Target: a putative bacterial pre-16S rRNA nuclease, with the sequence MIKTVLGFDFGTKYIGVAVGYTSPLMAQPLTSLIAQKGEPPWKEIDTLIKTWSPDALIVGMPLNMDGSEQPMTQSAGLFSENLKQRFHLPIFAVDERLTTIEARARLFSSGGYKALQKKAIDSVSAQLIVEMWLESTRYE

Starting nanobody (VHH), numbered sequentially along the chain: QLQLVESGGGLVQAGGSMRLSCAASGSISRSKMGWHRQAPGKQRELVAAIEVALTTYDDSVKGRFTISRDNTKNTVYLQMNSLKVEDTAVYYCARFSMLLNEPDYWGQGTQVTVSS

Predicted complex (target, then binder):
């Protein structure tokens, strides 16, 4: 039974991170990691995994609005494969076509344009990715 | 209840190609779907999985098999190329339970036989 997850909003410069729980269903933004020249900060990711002891990892899959793949889709796929190889945890994917739009709206509602800093957007986008995954579990 | 129906199996010579289809009775667009296979006397094993655009493969089939999906038809495909006698098995389509991370719905399977 999966109880705790970490979610990732993958980007080539920044990776948003959030934690999620299945009982009760909730998600919290954690941080935004800096990726050096497209290389994820694997030591920091390892520390997060050791700290939170997730049962599974969730990766947002960026797609064009029509559902077609884009270059970032391939990059998120590679990141997911690296997570699987390094940590041997189940990997789930979430369609993230609307998560950045919702993250901006959520932050703007709480703090206006100043709350729309990139680091905050990334971690809330990861929170939304986890929330989408959690919501899908309700229909099982 | 979700129903999964495989088709496309049969007899093929080694080195040949075959495409399996799995038609779902409901939407699978948000589901993690997989193809498993079971050879005589062996345990059922995962061959390939797909969720959104993320695909994964067993090492024995990487580069030869391709999983894909058409969400408008609620169908998952397995394109099998460069088939080997060792690929002979019953192939099953499955949907994964997210909370258990294991299949909770299975098709009835389709036989693939690769002859030398």
């Amino acid at each position: 039974m999966i109880k705790t997850v970490l979610g990732f909003d993958f980007g080539t410069k920044y990776i948003g991170v959030a934690v999620g729980y299945t009982s009760p269903l909730m998600a919290q933004p954690l941080t935004s990691l800096i990726a050096q020249k497209g290389e994820p900060p694997w030591k920091e990711i390892d520390t997060l995994i050791k700290t939170w002891s997730p049962d599974a990892l969730i990766v947002g899959m960026p797609l064009n609005m029509d559902g077609s793949e884009q270059p970032m889709t391939q990059s998120a796929g590679l990141f997911s494969e690296n997570l699987k190889q390094r940590f041997h945890l189940p990997i789930f994917a979430v369609d993230e076509r609307l998560t950045t739009i919702e993250a901006r709206a959520r932050l703007f509602s709480s703090g206006g344009y100043k709350a729309l800093q990139k680091k905050a957007i990334d971690s809330v986008s990861a929170q939304l990715i986890v929330e989408m995954w959690l919501e899908s579990t309700r229909y099982e | 209840q979700l129903q999964l129906v495989e088709s496309g199996g049969g007899l093929v010579q080694a080195g040949g190609s075959m495409r399996l289809s799995c038609a779902a009775s409901g939407s699978i667009s948000r589901s993690k779907m997989g193809w498993h296979r079971q050879a005589p006397g062996k345990q059922r094993e995962l061959v390939a999985a797909i969720e959104v655009a993320l695909t994964t493969y067993d090492d024995s089939v990487k580069g030869r098999f391709t999983i894909s999906r058409d969400n408008t038809k609620n169908t998952v495909y397995l394109q099998m190329n460069s088939l080997k006698v060792e690929d002979t098995a019953v192939y099953y389509c499955a949907r994964f339970s997210m909370l258990l991370n294991e299949p909770d719905y299975w098709g009835q399977g389709t036989q693939v036989t690769v002859s030398s």

All structures and binding effects described here are computed from predicted complexes, not measured.

What does Met98→Tyr do in the binder's CDR3, where methionine rests against the target's Trp133, Ser136 and Glu140, its backbone hydrogen-bonded to Glu140?

Result: Predicted binding is greatly reduced, and the starting design remains the reference. The mutant cannot be placed reliably on the target, perhaps because a rigid aromatic ring does not fit where flexible methionine does.

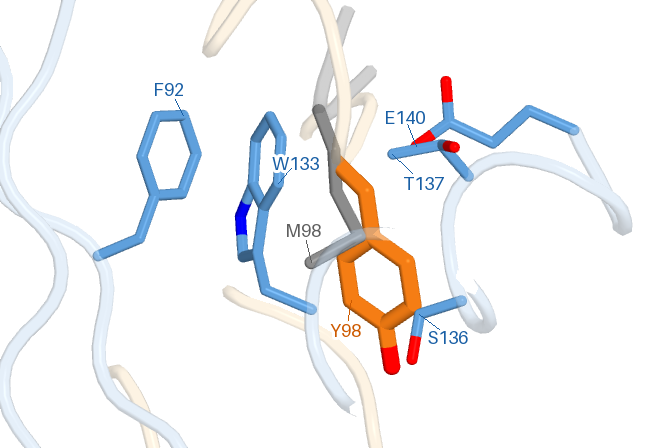
Met98→Tyr laid onto the earlier pose, with the old side chain gray, the new one orange, and target Phe92, Trp133, Ser136, Thr137 and Glu140 blue. Here and below, any dashes link polar atoms that lie close in one sampled model; the text counts only contacts that most of the models share.

Binder Leu100, also in CDR3, lies against the target's Met1. How does Leu100→Thr fare?

Result: The mutant ranks higher and becomes the reference. Threonine only grazes target Ile2, but binder Lys32 gains a hydrogen bond to the target's Ile91 backbone. Binder Met98 also reaches target Thr137, while binder Leu99 leaves target Thr22. The smaller residue may help by letting its neighbours settle.

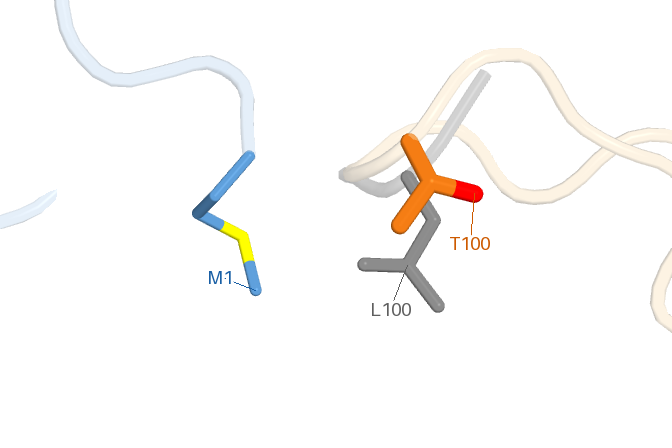
Leu100→Thr beside target Met1.

What about Thr56→Asp in CDR2, where threonine only brushes the target's Glu81 and Lys84?

Result: Predicted binding is improved, and the edit is carried forward. Aspartate forms a salt bridge with Lys84 on a target helix, an attraction that probably outweighs any repulsion from nearby Glu81.

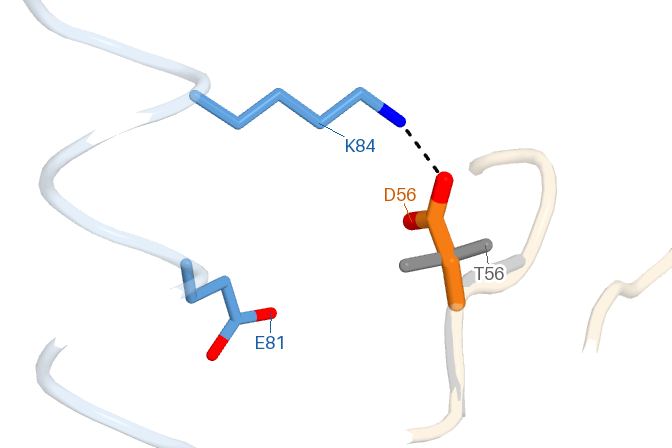
Thr56→Asp with target Glu81 and Lys84.

Binder Thr100 makes only glancing contact with target Ile2. What follows from Thr100→Gln?

Result: This mutant is predicted to bind much more weakly, so threonine stays. Glutamine reaches target Met1, as leucine did, and binder Lys32 loses its bond to target Ile91. Longer side chains here may hold the loop in a less favorable position.

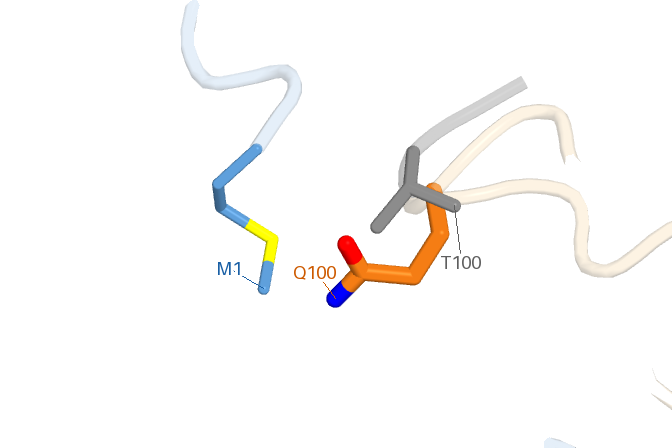
Thr100→Gln next to target Met1.

How does Leu99→Tyr affect CDR3, where leucine leans on target Thr137 and shares a backbone hydrogen bond with target Ile2?

Result: It ranks far lower and is set aside. No dependable binding arrangement emerges, which suggests that the broad ring interferes with the backbone pairing.

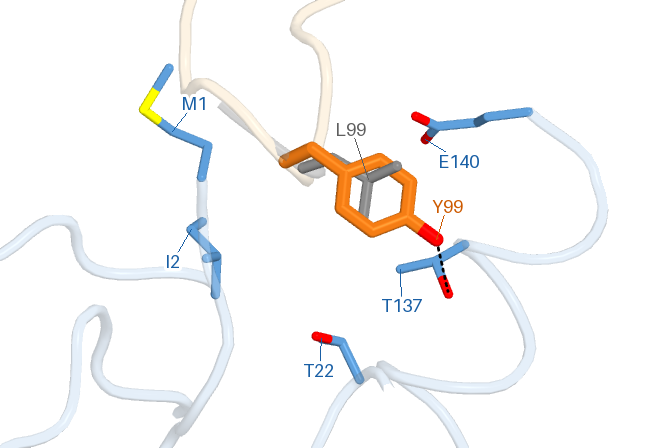
Leu99→Tyr among target Met1, Ile2, Thr22, Thr137 and Glu140.

Binder Val52 in CDR2 covers the target's strand residues Met61, Ala93, Val94 and Asp95, while binder Ser97 hydrogen-bonds to target Glu140. What does Val52→Ile/Ser97→Thr do?

Result: Predicted binding is reduced, and neither edit is kept. Isoleucine touches the same residues as valine, but threonine loses the Glu140 bond. Binder Leu54 shifts from target Met61 toward Ile91, and binder Lys32 loses its hydrogen bond. The missing bonds could explain the drop, though neither edit can be blamed separately.

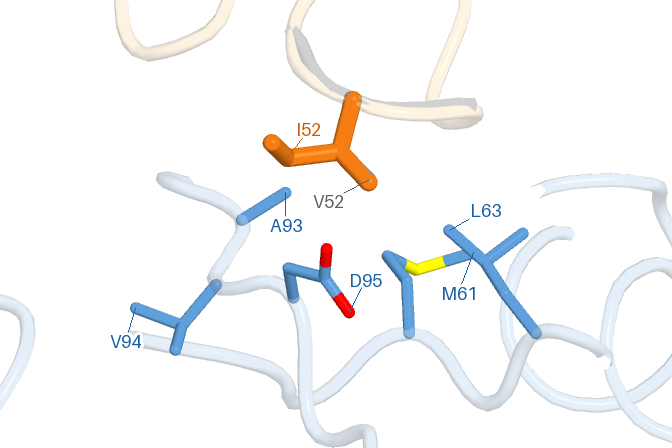
Val52→Ile against target Met61, Leu63, Ala93, Val94 and Asp95.

What happens with Leu54→Lys, at a CDR2 position nestled against the target's Met61, Ser80 and Ala93?

Result: Predicted binding is sharply reduced, and the reference stands. The modelled complex is too uncertain to interpret. A likely cause is the cost of burying a charge on a largely nonpolar patch.

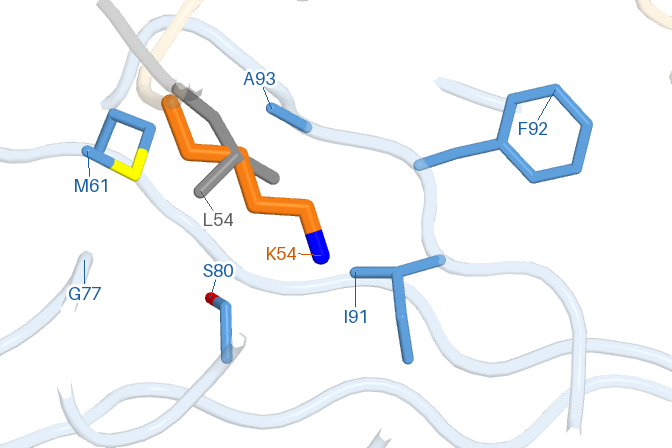
Leu54→Lys laid onto the earlier pose, near target Met61, Ser80, Ile91 and Ala93.

Binder Asp104 in CDR3 sits near another negative charge, the target's Glu140. What is the effect of Asp104→His?

Result: Predicted binding is essentially unchanged, and aspartate stays. Histidine makes no lasting contact with the target, and binder Lys32 loses its bond to target Ile91. Either the repulsion and that bond both matter little, or their removal cancels out.

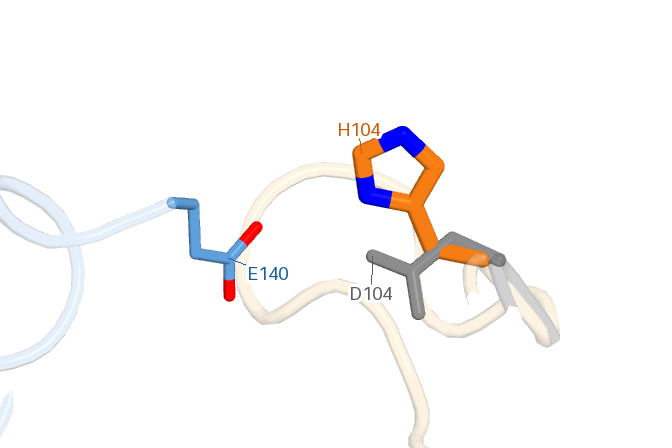
Asp104→His near target Glu140.

How does Asn101→Tyr fare, given that this CDR3 asparagine lies against target Pro90 and Phe92?

Result: The mutant ranks far below the reference and is dropped. Tyrosine touches the same residues, so the contacts do not explain the loss. Its ring may simply be too large.

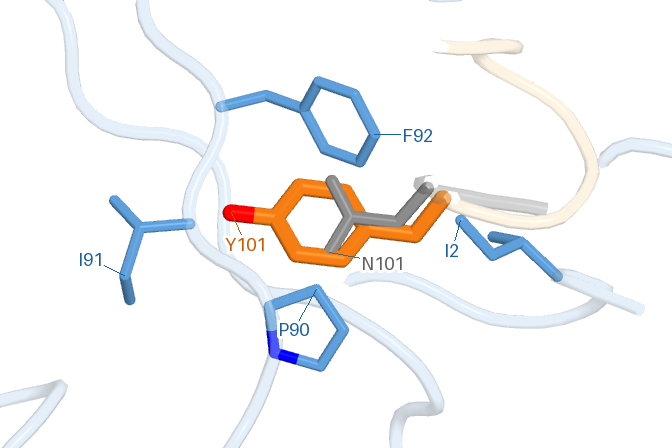
Asn101→Tyr with target Ile2, Pro90, Ile91 and Phe92.

What does Leu54→Ile do where the binder's leucine meets target Met61, Ser80 and Ala93?

Result: Much weaker binding is predicted, so leucine is retained. Isoleucine keeps Met61 and Ala93 but loses Ser80, and binder Lys32 no longer bonds to target Ile91. The two side chains are similarly hydrophobic, which points to shape: branching next to the backbone seems to fit poorly.

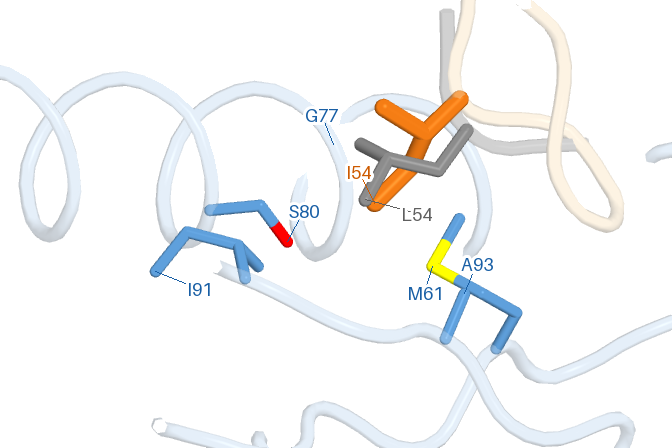
Leu54→Ile among target Met61, Gly77, Ser80, Ile91 and Ala93.

Binder Met98 contacts target Trp133, Ser136, Thr137 and Glu140, while binder Leu99 touches Thr137 and pairs with the target's Ile2 backbone. What comes of Met98→Leu/Leu99→Arg?

Result: The mutant is predicted to bind more tightly and becomes the reference. Leu98 trades Trp133 for target Phe92 and keeps the other contacts. Arg99 preserves the Ile2 pairing and hydrogen-bonds to the Thr137 backbone. Either the new nonpolar contact or the added bond could be responsible, since the edits come together.

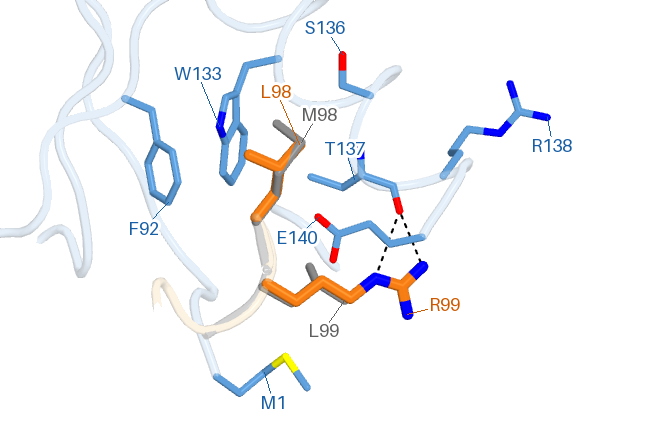
Met98→Leu/Leu99→Arg with target Phe92, Trp133, Ser136, Thr137 and Glu140.

What does Ser97→Asn do in CDR3, where serine hydrogen-bonds to target Glu140?

Result: It ranks lower, and serine stays. Asparagine both bonds to and presses against Glu140, and binder Arg95 gains a salt bridge there. However, binder Leu98 loses its backbone bond to Glu140 and its contact with target Thr137, and binder Lys32 loses its hydrogen bond. The larger residue appears to gain contacts at its neighbour's expense.

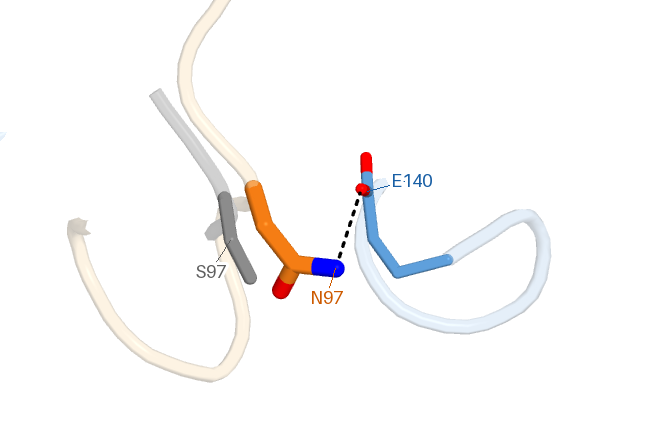
Ser97→Asn beside target Glu140.

And Thr100→Val, where the binder's threonine just skims target Ile2?

Result: Predicted binding is reduced, leaving the reference as it is. Valine lightly touches target Met1 and Ile2, binder Leu98 gains target Trp133, and binder Lys32 loses its bond to target Ile91. Valine is nearly threonine's shape, so the hydroxyl probably matters as well as the small size.

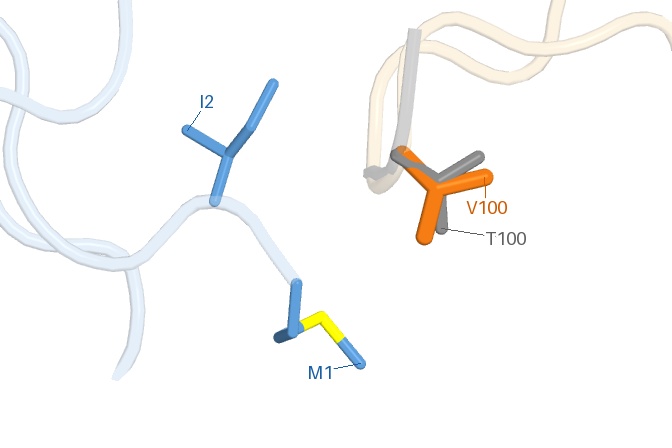
Thr100→Val near target Met1 and Ile2.

Binder Lys32 in CDR1 lies along target Phe92 and hydrogen-bonds to the Ile91 backbone. How does Lys32→Leu fare?

Result: The mutant ranks far lower, has no reliable placement and is discarded. Leucine offers nonpolar surface but lacks lysine's reach and amino group, which together seem to suit this target strand.

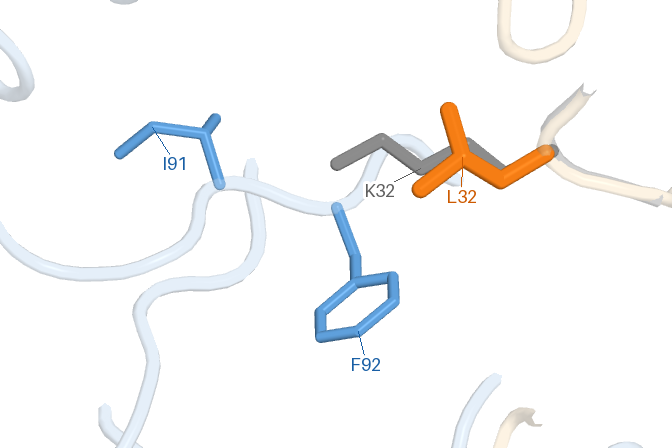
Lys32→Leu laid onto the earlier pose, by target Ile91 and Phe92.

What about Glu51→Trp in CDR2, where glutamate contacts target Phe92 and Ala93 and hydrogen-bonds to the Ala93 backbone?

Result: Predicted binding is greatly reduced, and glutamate is kept. The prediction settles on no convincing complex. Tryptophan probably crowds the strand and disrupts the hydrogen bond.

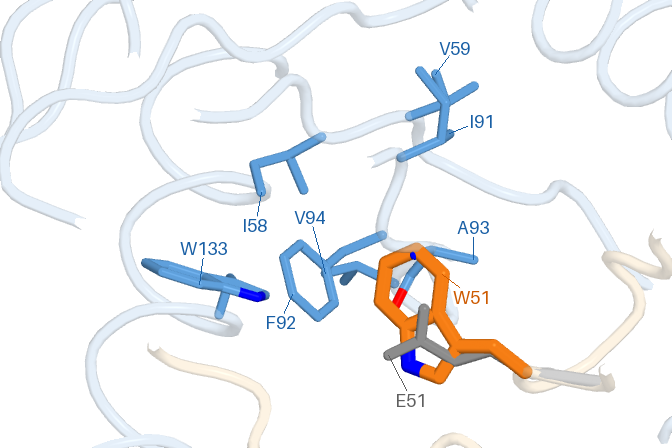
Glu51→Trp laid onto the earlier pose, near target Ile91, Phe92, Ala93, Val94 and Trp133.

Binder Ser97 bonds to target Glu140, and binder Leu98 touches target Phe92, Ser136, Thr137 and Glu140. What follows from Ser97→Lys/Leu98→Met?

Result: This mutant is predicted to bind far more weakly, and both edits are dropped. Despite its opposite charge, lysine hardly reaches Glu140, and methionine lacks the Phe92 and Thr137 contacts. Binder Arg99 settles against target Trp133 and Thr137 but loses its Ile2 pairing, while binder Lys32 leaves target Ile91 and Phe92. Earlier references accommodate Met98, so lysine is the likelier cause, though it is not tested alone.

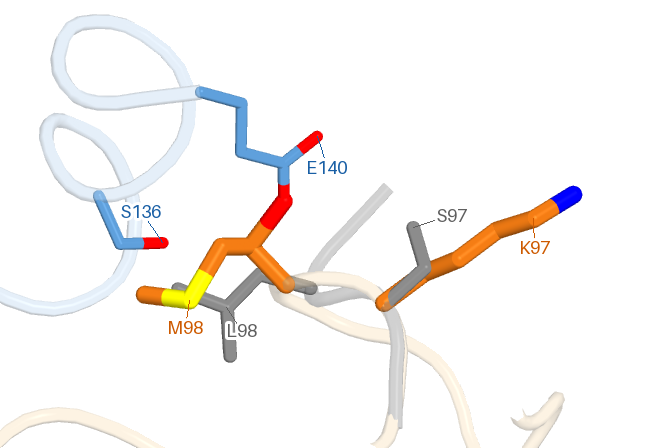
Ser97→Lys/Leu98→Met with target Ser136 and Glu140, the old binder laid onto the new pose.

What does Asn101→Met do where the binder's asparagine meets target Pro90 and Phe92?

Result: It ranks far lower, so asparagine remains. Methionine keeps both contacts and adds target Ile2, while binder Leu54 gains target Ile91. These contacts do not account for the drop, but together with the tyrosine mutant it suggests a preference for a compact polar residue.

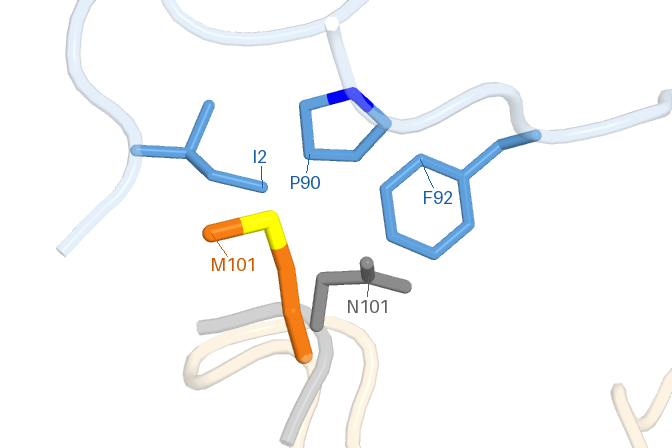
Asn101→Met with target Ile2, Pro90 and Phe92.

Which design ranks highest overall? It carries Thr56→Asp/Met98→Leu/Leu99→Arg/Leu100→Thr, has a confidently modelled interface, and is predicted to bind far more tightly than the start.

Its sequence: QLQLVESGGGLVQAGGSMRLSCAASGSISRSKMGWHRQAPGKQRELVAAIEVALTDYDDSVKGRFTISRDNTKNTVYLQMNSLKVEDTAVYYCARFSLRTNEPDYWGQGTQVTVSS

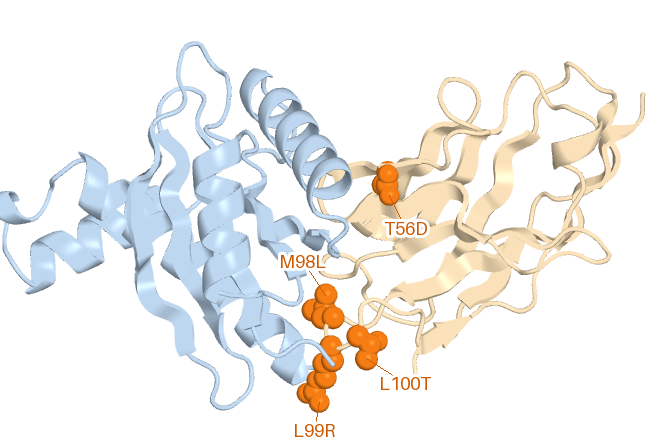
The final complex, with the target pale blue, the binder pale orange and the side chains that differ from the start as orange spheres.

What does this target want from a binder? Along the target strand from Ile91 to Asp95 and neighbouring Met61, the predictions favor hydrogen bonds from binder Lys32 and Glu51, with closely fitting aliphatic side chains at Val52 and Leu54. The nearby target helix suits complementary charges: binder Asp56 pairs with Lys84, and in the final model the binder's framework Lys62 pairs with Glu81.

In CDR3, they favor a small hydrogen-bonding Ser97 facing target Glu140, Leu98 combined with Arg99 against the target's C-terminal helix, an intact backbone pairing with target Ile2, and compact polar residues at Thr100 and Asn101. They disfavor aromatic rings at binder positions 51, 98, 99 and 101, lysine or isoleucine at 54, leucine at 32, and longer side chains at 97, 100 and 101, even when these add contacts.